# Editing a minibinder against a Rickettsia TfoX/Sxy family protein

The target was a TfoX/Sxy family protein from Rickettsia, possibly a single domain of it: MFGGYGIYKGGVMIGIIKSNELYFKSDLSTYEYFQSFGSEPFVYQSKGKLVTLSYWKVLSEIMEDQELLGKWFKLALNAAINSQKKK

The starting design was a 90-residue minibinder: QSYTRFARLFRKNFRVFKPLVDFFSKNADDFGTDDIYIVAFGDDVKGYFDDDDDDDDDFDRAIDDAAASPSGFRISIEELREMIKILESQ

Backbone model:
């Protein structure tokens, strides 16, 4: 059902590629920054129920700005690492 | 043979893969790219979503399983760069 690509750095998944869109990992400390650009998290429907993942769309304006893309990447890496620290 | 299969898969997402590889290549000295790779996932769980019950829990688990223990075909940034060169030369 779900088909896509995972992007890994240092063994942690920092992003998803699905349907020609890029999504970067978020956490409680970063999602408001992503949201401030008008981004939204990846949402899918399973059996009439909406499921939201902590991966936010990297908008085309971000993809085209190397400085902004770098900032989003660093935030995603930190969010992914922090998620691994949850034990 | 395998590059042909990859060329087809990456064409559908080339608008994302091309600038990503460019970004990683340009910043390799800052954070290194030897430990960056891409894995196709989700196809292995396709049959499970055809069955009823617990599919939404299984979907979250599939993402978590991919994050914890990536399986399937892995592609390095260097391999992606070579594939892009091949696609652009056509």
């Amino acid at each position: 059902m779900f088909g896509g690509y995972g992007i890994y750095k240092g063994g942690v998944m920092i992003g998803i590629i699905k349907s020609n869109e890029l999504y970067f990992k978020s956490d409680l400390s970063t999602y408001e920054y992503f949201q401030s650009f008008g981004s939204e998290p990846f949402v899918y429907q399973s059996k009439g129920k909406l499921v939201t993942l902590s991966y936010w769309k990297v908008l085309s304006e971000i993809m085209e700005d190397q400085e902004l893309l770098g900032k989003w990447f660093k935030l995603a890496l930190n969010a992914a690492i922090n998620s691994q620290k949850k034990k | 043979q395998s590059y042909t299969r990859f060329a087809r898969l990456f064409r559908k997402n080339f608008r994302v893969f091309k600038p990503l590889v460019d970004f990683f290549s340009k910043n390799a000295d800052d954070f290194g790219t030897d430990d960056i790779y891409i894995v196709a996932f989700g196809d292995d769980v396709k049959g499970y979503f055809d069955d009823d019950d617990d599919d939404d829990d299984d979907f979250d688990r599939a993402i978590d399983d991919a994050a914890a223990s990536p399986s399937g075909f892995r592609i390095s940034i260097e391999e992606l760069r070579e594939m892009i060169k091949i696609l652009e030369s056509q």

At the site, binder residues 37 to 41 paired backbone to backbone with the target strand running from G4 to Y8. Just before them, binder D35 met target K9 and G10. The binder's first helix lay across target Y5, I17 and L22 and reached F73, while its second helix touched the target around F2, M13 and Y44.

All the structures and outcomes here were computed, with models judged at their interface, and none was measured. Edits always name binder residues, and each design was built on and compared with the current lead, the best one up to that point.

1. L9H+F24G+A40L. Binder L9 and A40 both rested on target Y5, and binder F24 on target F73. The calculation disfavored this design. L40 still reached the tyrosine, but H9 only grazed it and G24 made no lasting contact. Glycine both removed a ring from a hydrophobic patch and tends to loosen a helix, so it may have been the costliest edit.

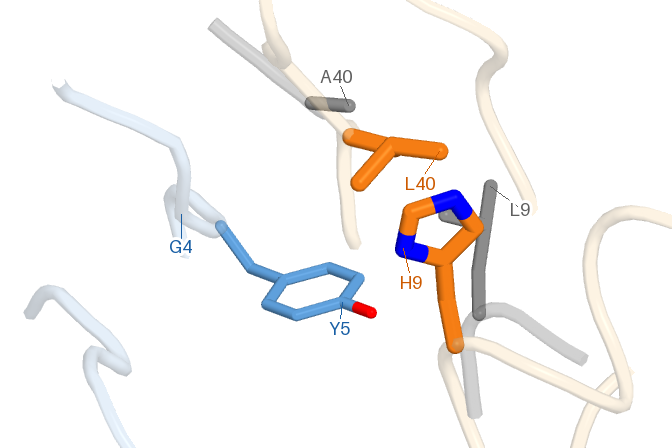
A40L and L9H beside target G4 and Y5, with old side chains in gray, new ones in orange and target residues in blue. Only one of the repeated predictions is pictured each time, with dashes for its possible hydrogen bonds; only those that persist from model to model count as bonds in the text.

2. D35L+I38S+I63Q. Binder D35 had a salt bridge to target K9 and hydrogen bonds to G10. In the binder's strand, I38 lay against target Y5 and I7, and in its second helix I63 touched target F2. Computed binding went down. The binder shifted, all three new residues made only glancing contact, and the backbone pairing with target Y8 was lost. Removing a charge pair while making two hydrophobic contacts polar probably undermined the fit.

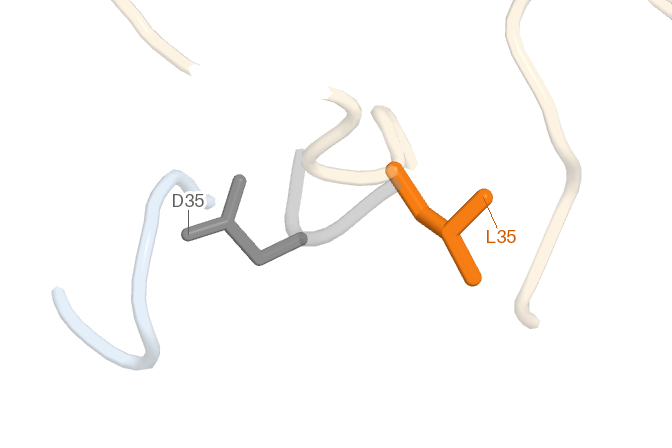
D35L, with the old binder laid onto the new pose and no target residue near enough to draw.

3. F17M+I38F+A66L. Binder F17 sat on target I17, binder I38 covered target Y5 and I7, and the backbone of binder A66 hydrogen-bonded to target Y8. This combination outperformed the start in silico and became the current lead. M17 and F38 now each touched both Y5 and I17 of the target, with F38 also keeping I7, and L66 retained the backbone bond. A larger ring beside a flexible methionine plausibly filled this hydrophobic patch better, although no edit was tested alone.

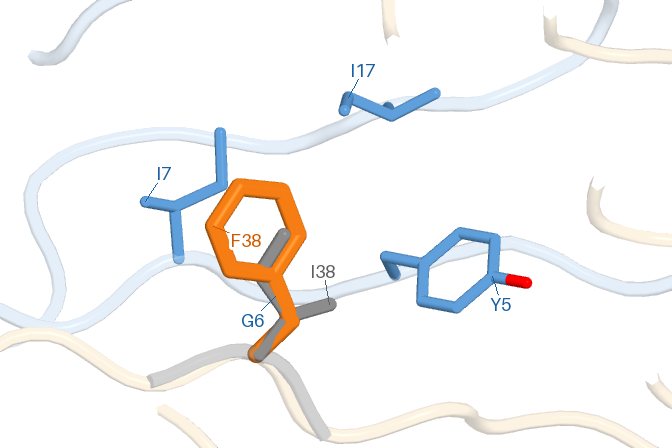
I38F with target Y5, G6, I7 and I17.

4. L9G+D60N+A68T. Binder L9 touched target G3 and Y5, binder D60 hydrogen-bonded to target Y44, and binder A68 had no regular partner. The edits were predicted to be tolerated, and the lead stayed as it was. In a shifted pose, G9 barely reached the target, N60 found target M13 and Y55, and T68 remained free. Apparently the leucine at position 9 was dispensable, or the new contacts made up for it.

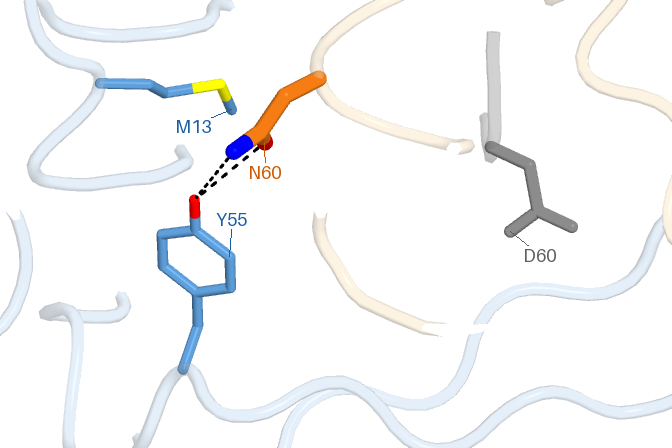
D60N with target M13 and Y55, the old binder laid onto the new pose.

5. F10L+R15K+D44P. Binder F10 made a backbone hydrogen bond to target Y5. Binder R15 bonded to target N20 and formed a salt bridge with E21, while binder D44 made no consistent contact. Predicted affinity hardly moved. L10 only brushed the tyrosine, P44 found no partner, and K15 stayed on target N20 without the salt bridge, suggesting that this charge pair contributed little.

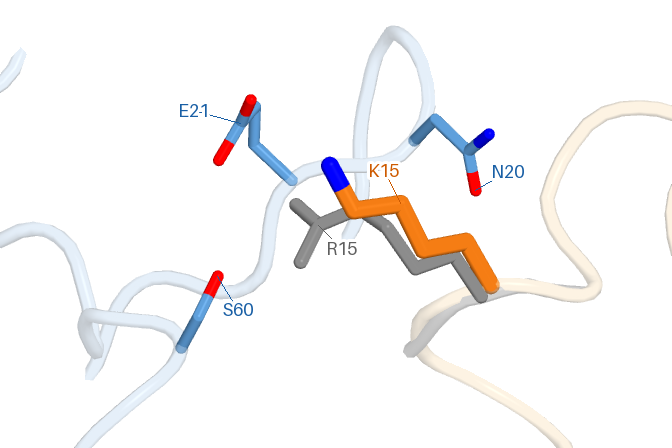
R15K with target N20, E21 and S60.

6. N13D+L20A. Binder N13 leaned on target I17 and bonded to the backbone of N20, and binder L20 contacted target L22. The calculation was indifferent to the pair. The pose moved and A20 largely lost touch with the target, but D13 kept both of the asparagine's contacts. Aspartate has nearly the same shape and can also accept a hydrogen bond, which likely made it an easy substitute.

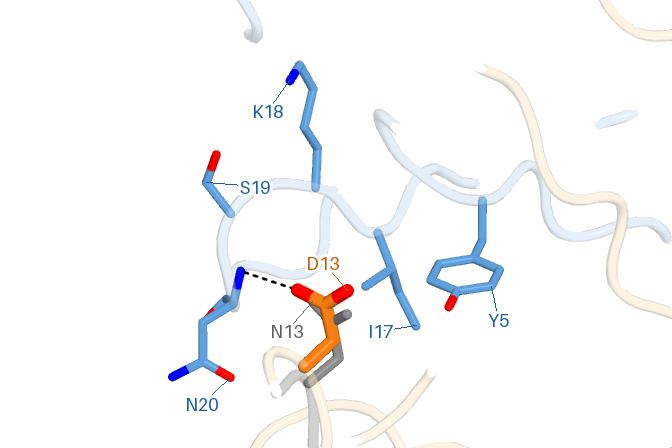
N13D with target Y5, I17, K18, S19 and N20.

7. I36W+I63F. Binder I36 lay along target K9, and binder I63 now sat against target I16 and L53. The design underperformed the current lead in silico. Yet W36 reached target I7, K9, I14 and F73, and F63 moved to target Y5, G6 and M13. Nearby, binder F31 lost its packing on target K9 and binder G32 its hydrogen bond to it. The bulky rings may have made their contacts at the expense of an existing fit.

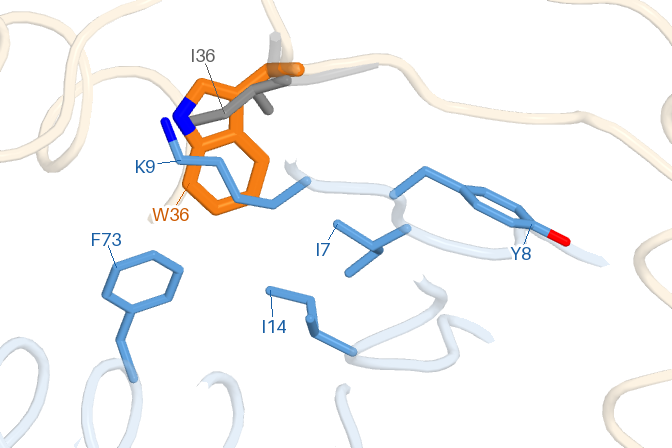
I36W with target I7, Y8, K9, I14 and F73.

8. F31L+L66F. Binder F31, at the end of the first helix, touched target K9 and F73 and bonded to that lysine through its backbone. Binder L66 had its backbone bond to target Y8. Computed binding held steady. L31 kept the hydrogen bond and the contact with target F73, while F66 merely skimmed target Y8. Position 31 seemed not to need an aromatic ring.

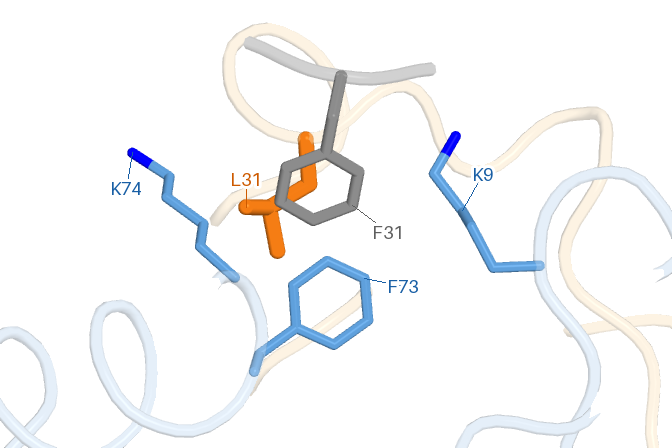
F31L with target K9, F73 and K74.

9. F31W+D35S+L66Q. Binder F31 and D35 both engaged target K9, the aspartate through a salt bridge, and binder L66 bonded to target Y8. These edits were predicted to be damaging. W31 spread over target G70, F73 and K74, and position 66 kept its backbone bond. S35 hydrogen-bonded to the lysine but had no charge to offer. The lost salt bridge is one likely cause, and crowding by tryptophan another, since binder F23 came off target F73.

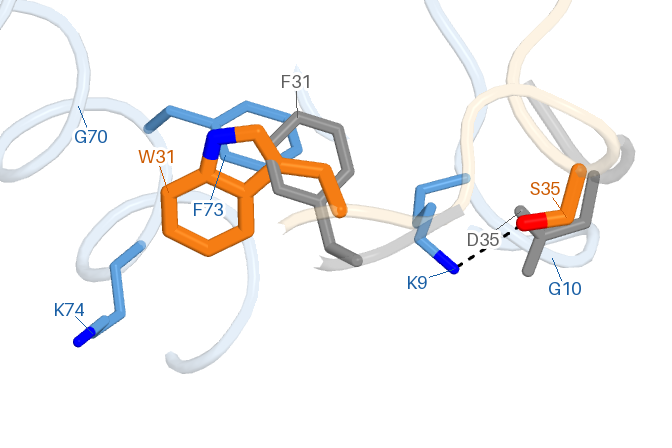
D35S and F31W with target K9, G10, G70, F73 and K74.

10. V16I+L66I. Binder V16 nestled among target I17, N20, E21 and L22, and binder L66 bonded to target Y8. The result was level with the current lead in silico. The isoleucine at 16 touched target N20, L22 and M63. The one at 66 left the interface, and binder A67 took over the bond to target Y8. These conservative edits appear to have traded contacts evenly.

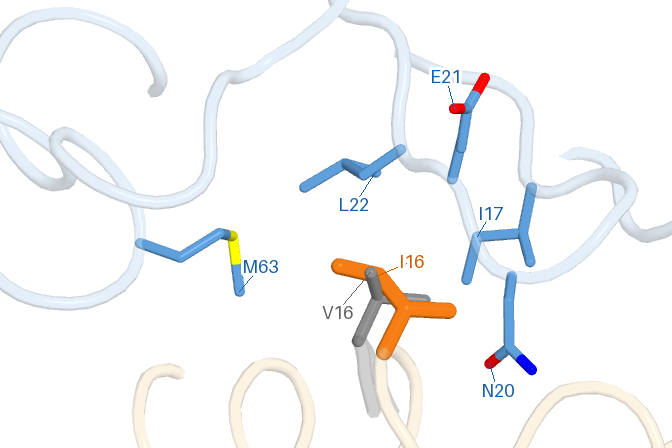
V16I with target I17, N20, E21, L22 and M63.

11. L9K+D56E. Binder L9 lay on target G3 and Y5, whereas binder D56, in a loop, just brushed target Q45. Predicted affinity was about the same. The new lysine touched the same residues as the leucine, presumably using the hydrocarbon part of its side chain, and E56 had no stable partner. As in design 4, position 9 looked forgiving.

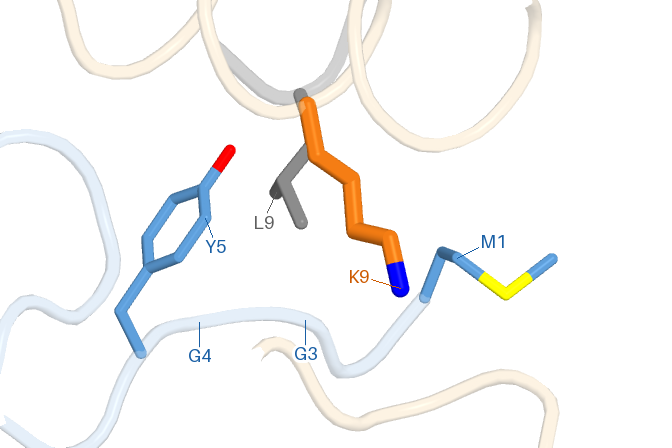
L9K with target M1, G3, G4 and Y5.

12. I36Y+V39Q. Binder I36 rested on target K9, and binder V39 paired with the backbone of target G6 while its side chain met Y8. The calculation favored the current lead over this design. Y36 still touched the lysine and Q39 kept the backbone pairing, but the side-chain contact with target Y8 was gone. The pose also shifted, pulling binder M17 off target Y5. Compact, beta-branched residues suit strands, and replacing both may have unsettled this one.

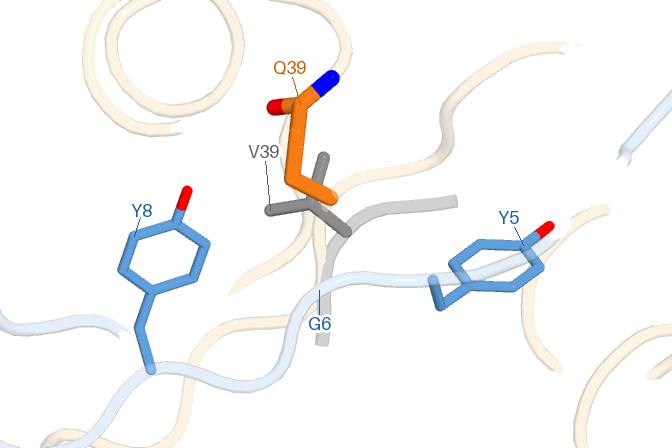
V39Q with target Y5, G6 and Y8.

13. F24I+I36D+F41T. Binder F24 touched target I7 and F73, and binder I36 touched target K9. Binder F41 paired with target G4 and also covered Y5 and I16. Predicted affinity was lower. I24 kept only target F73, and T41 scarcely reached the target. D36 formed a salt bridge with target K9, but binder D35 lost its own. The added acid thus seems only to have displaced a charge pair, while the loss of two rings thinned the packing.

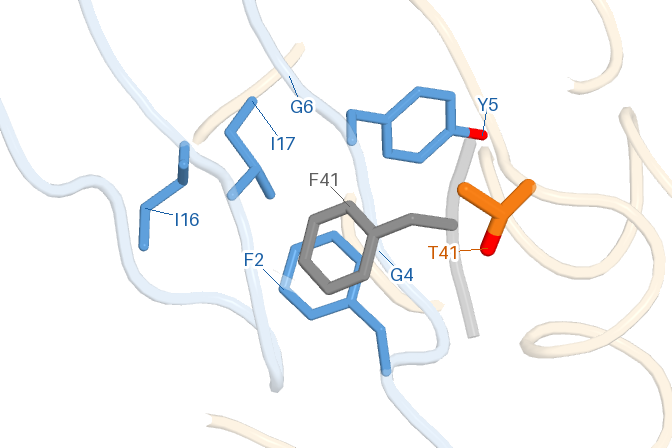
F41T with target F2, G4, Y5, G6, I16 and I17.

14. F10W+F14W+D56F. Binder F10 bonded through its backbone to target Y5, while binder F14 and D56 were barely within reach of target N20 and Q45, respectively. Computed binding went neither up nor down. Both tryptophans repeated their predecessors' contacts, and F56 picked up target V51. Extra bulk at the rim apparently bought little. Binder R15 again lost its salt bridge to target E21 without evident harm.

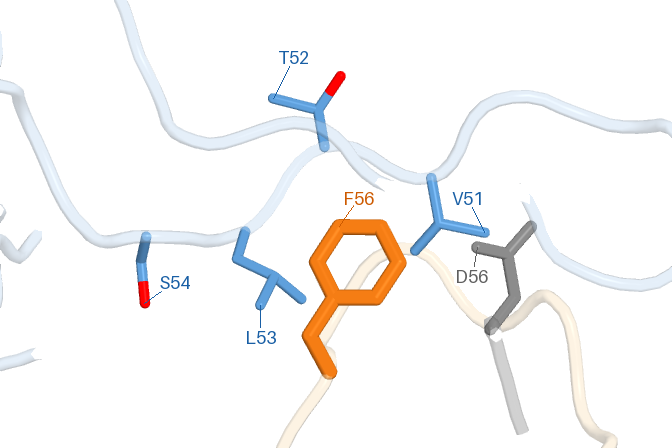
D56F with target V51, T52, L53 and S54, the old binder laid onto the new pose.

15. N13I+F23L. Binder N13 touched target I17 and hydrogen-bonded to the backbone of N20. Binder F23 lay across Q66, L69, G70 and F73 on a target helix. This pair was disfavored by the calculation. L23 kept most of those neighbors, though with a smaller surface. I13 touched target Y5 and N20 but could not make the side-chain hydrogen bond, and binder R15 and V16 also lost contacts with target N20. Since aspartate had been tolerated, position 13 may need a polar group.

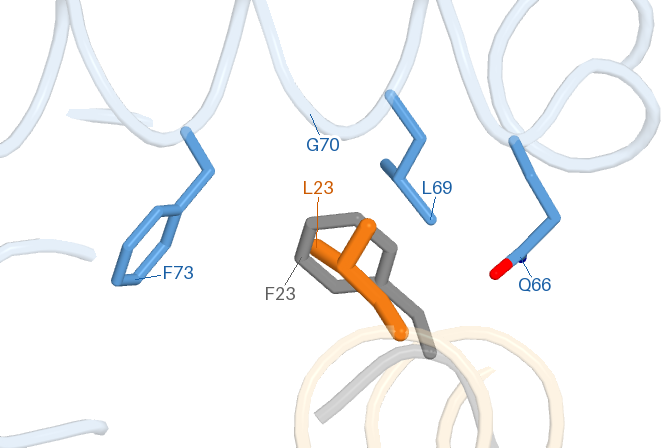
F23L with target Q66, L69, G70 and F73.

16. F31I+A40P. Binder F31 contacted target K9 and F73, while binder A40 by now only grazed target G4 and Y5. The design was predicted to be advantageous and became the current lead. I31 kept the backbone bond to the lysine and the contact with target F73. P40 settled against target Y5, and its neighbor F41 gained a backbone bond to target G3 and contact with K18. Proline may have held the strand in a shape suited to longer pairing, though its effect cannot be separated from the isoleucine's.

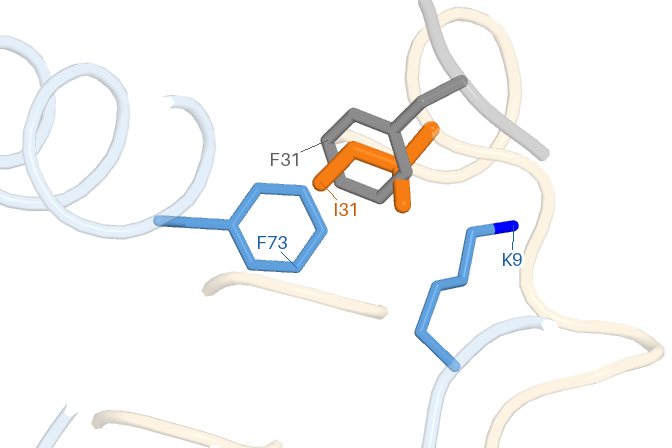
F31I with target K9 and F73.

17. D35E+Y37E+F41I. Binder D35 held target K9 and G10, and binder Y37 both paired with and lay against target Y8. Binder F41 bonded to target G3 and G4 and touched Y5, I16 and K18. Computed binding fell. E35 preserved the salt bridge, but E37 kept only its backbone pairing, and I41 lost target G3, I16 and K18 while picking up F2. Keeping the charge was not enough, perhaps because two rings were gone or because glutamate's extra length fitted the loop less well.

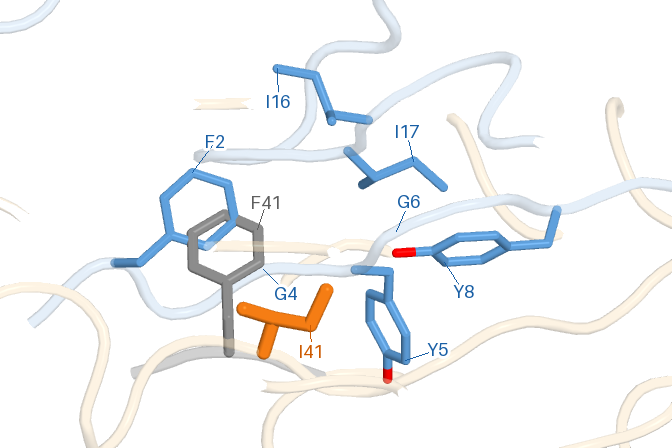
F41I with target F2, G4, Y5, G6, Y8, I16 and I17.

18. L9V+Y37A+A67Y. Binder L9 touched target F2, G4 and Y5, and binder Y37 and A67 both contacted target Y8. In silico, the current lead outperformed this design. V9 kept target G4 and Y5, A37 retained only the backbone pairing, and Y67 turned to target Y55. Position 9 had tolerated bigger changes, so the likelier cause was the loss of both side-chain contacts with target Y8.

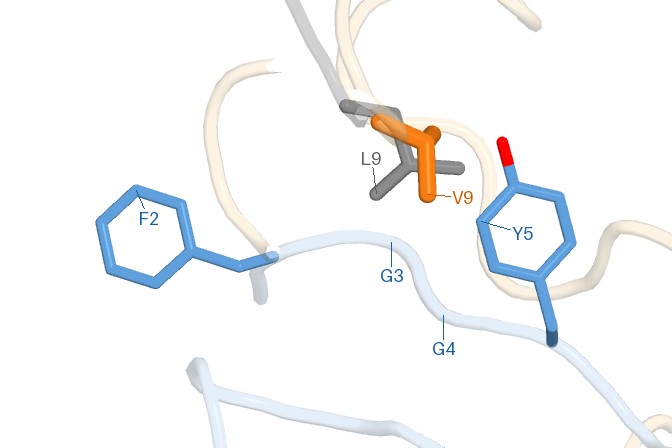
L9V with target F2, G3, G4 and Y5.

The best design overall was design 16, carrying F17M+I38F+A66L from design 3 along with F31I+A40P. It outperformed the start in silico, and its interface was modelled with confidence.

Its sequence was: QSYTRFARLFRKNFRVMKPLVDFFSKNADDIGTDDIYFVPFGDDVKGYFDDDDDDDDDFDRAIDDLAASPSGFRISIEELREMIKILESQ

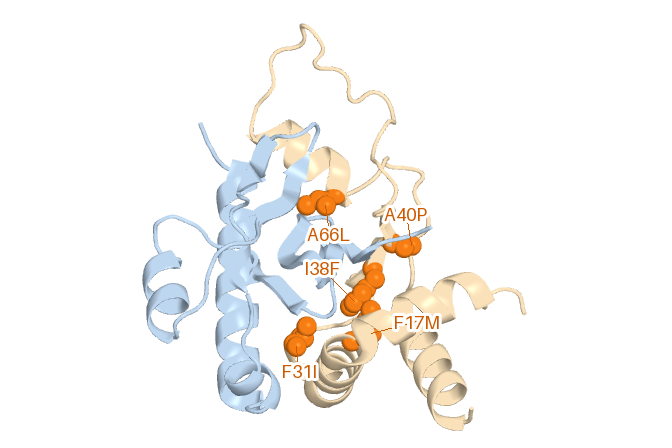
The final complex, with the target in pale blue, the binder in pale orange and side chains that differ from the start as orange spheres.

What does this target want from a binder? Because edits came in groups, the preferences at single positions are inferences. The predictions favor a strand paired with target G3 to Y8 and supported by hydrophobic side chains: compact, branched ones at binder positions 36 and 39, aromatic ones at 37, 38 and 41, and proline at 40. At the strand's entrance, they favor aspartate at 35, facing target K9 and G10.

In the binder's first helix, the predictions favor methionine at 17 alongside F38 over target Y5 and I17, and a small polar residue at 13 for target N20. Against target F73, they favor phenylalanines at 23 and 24 and a mid-sized aliphatic residue at 31. Binder positions 9, 10, 15 and 56 look flexible, and 66 accepted several hydrophobic residues.

The things to avoid, by these calculations, are stripping rings from the strand, replacing binder D35, and putting large rings at 31, 36 or 63. Those bulky residues reached new parts of the target, but the designs carrying them gave up existing contacts and had lower predicted affinity.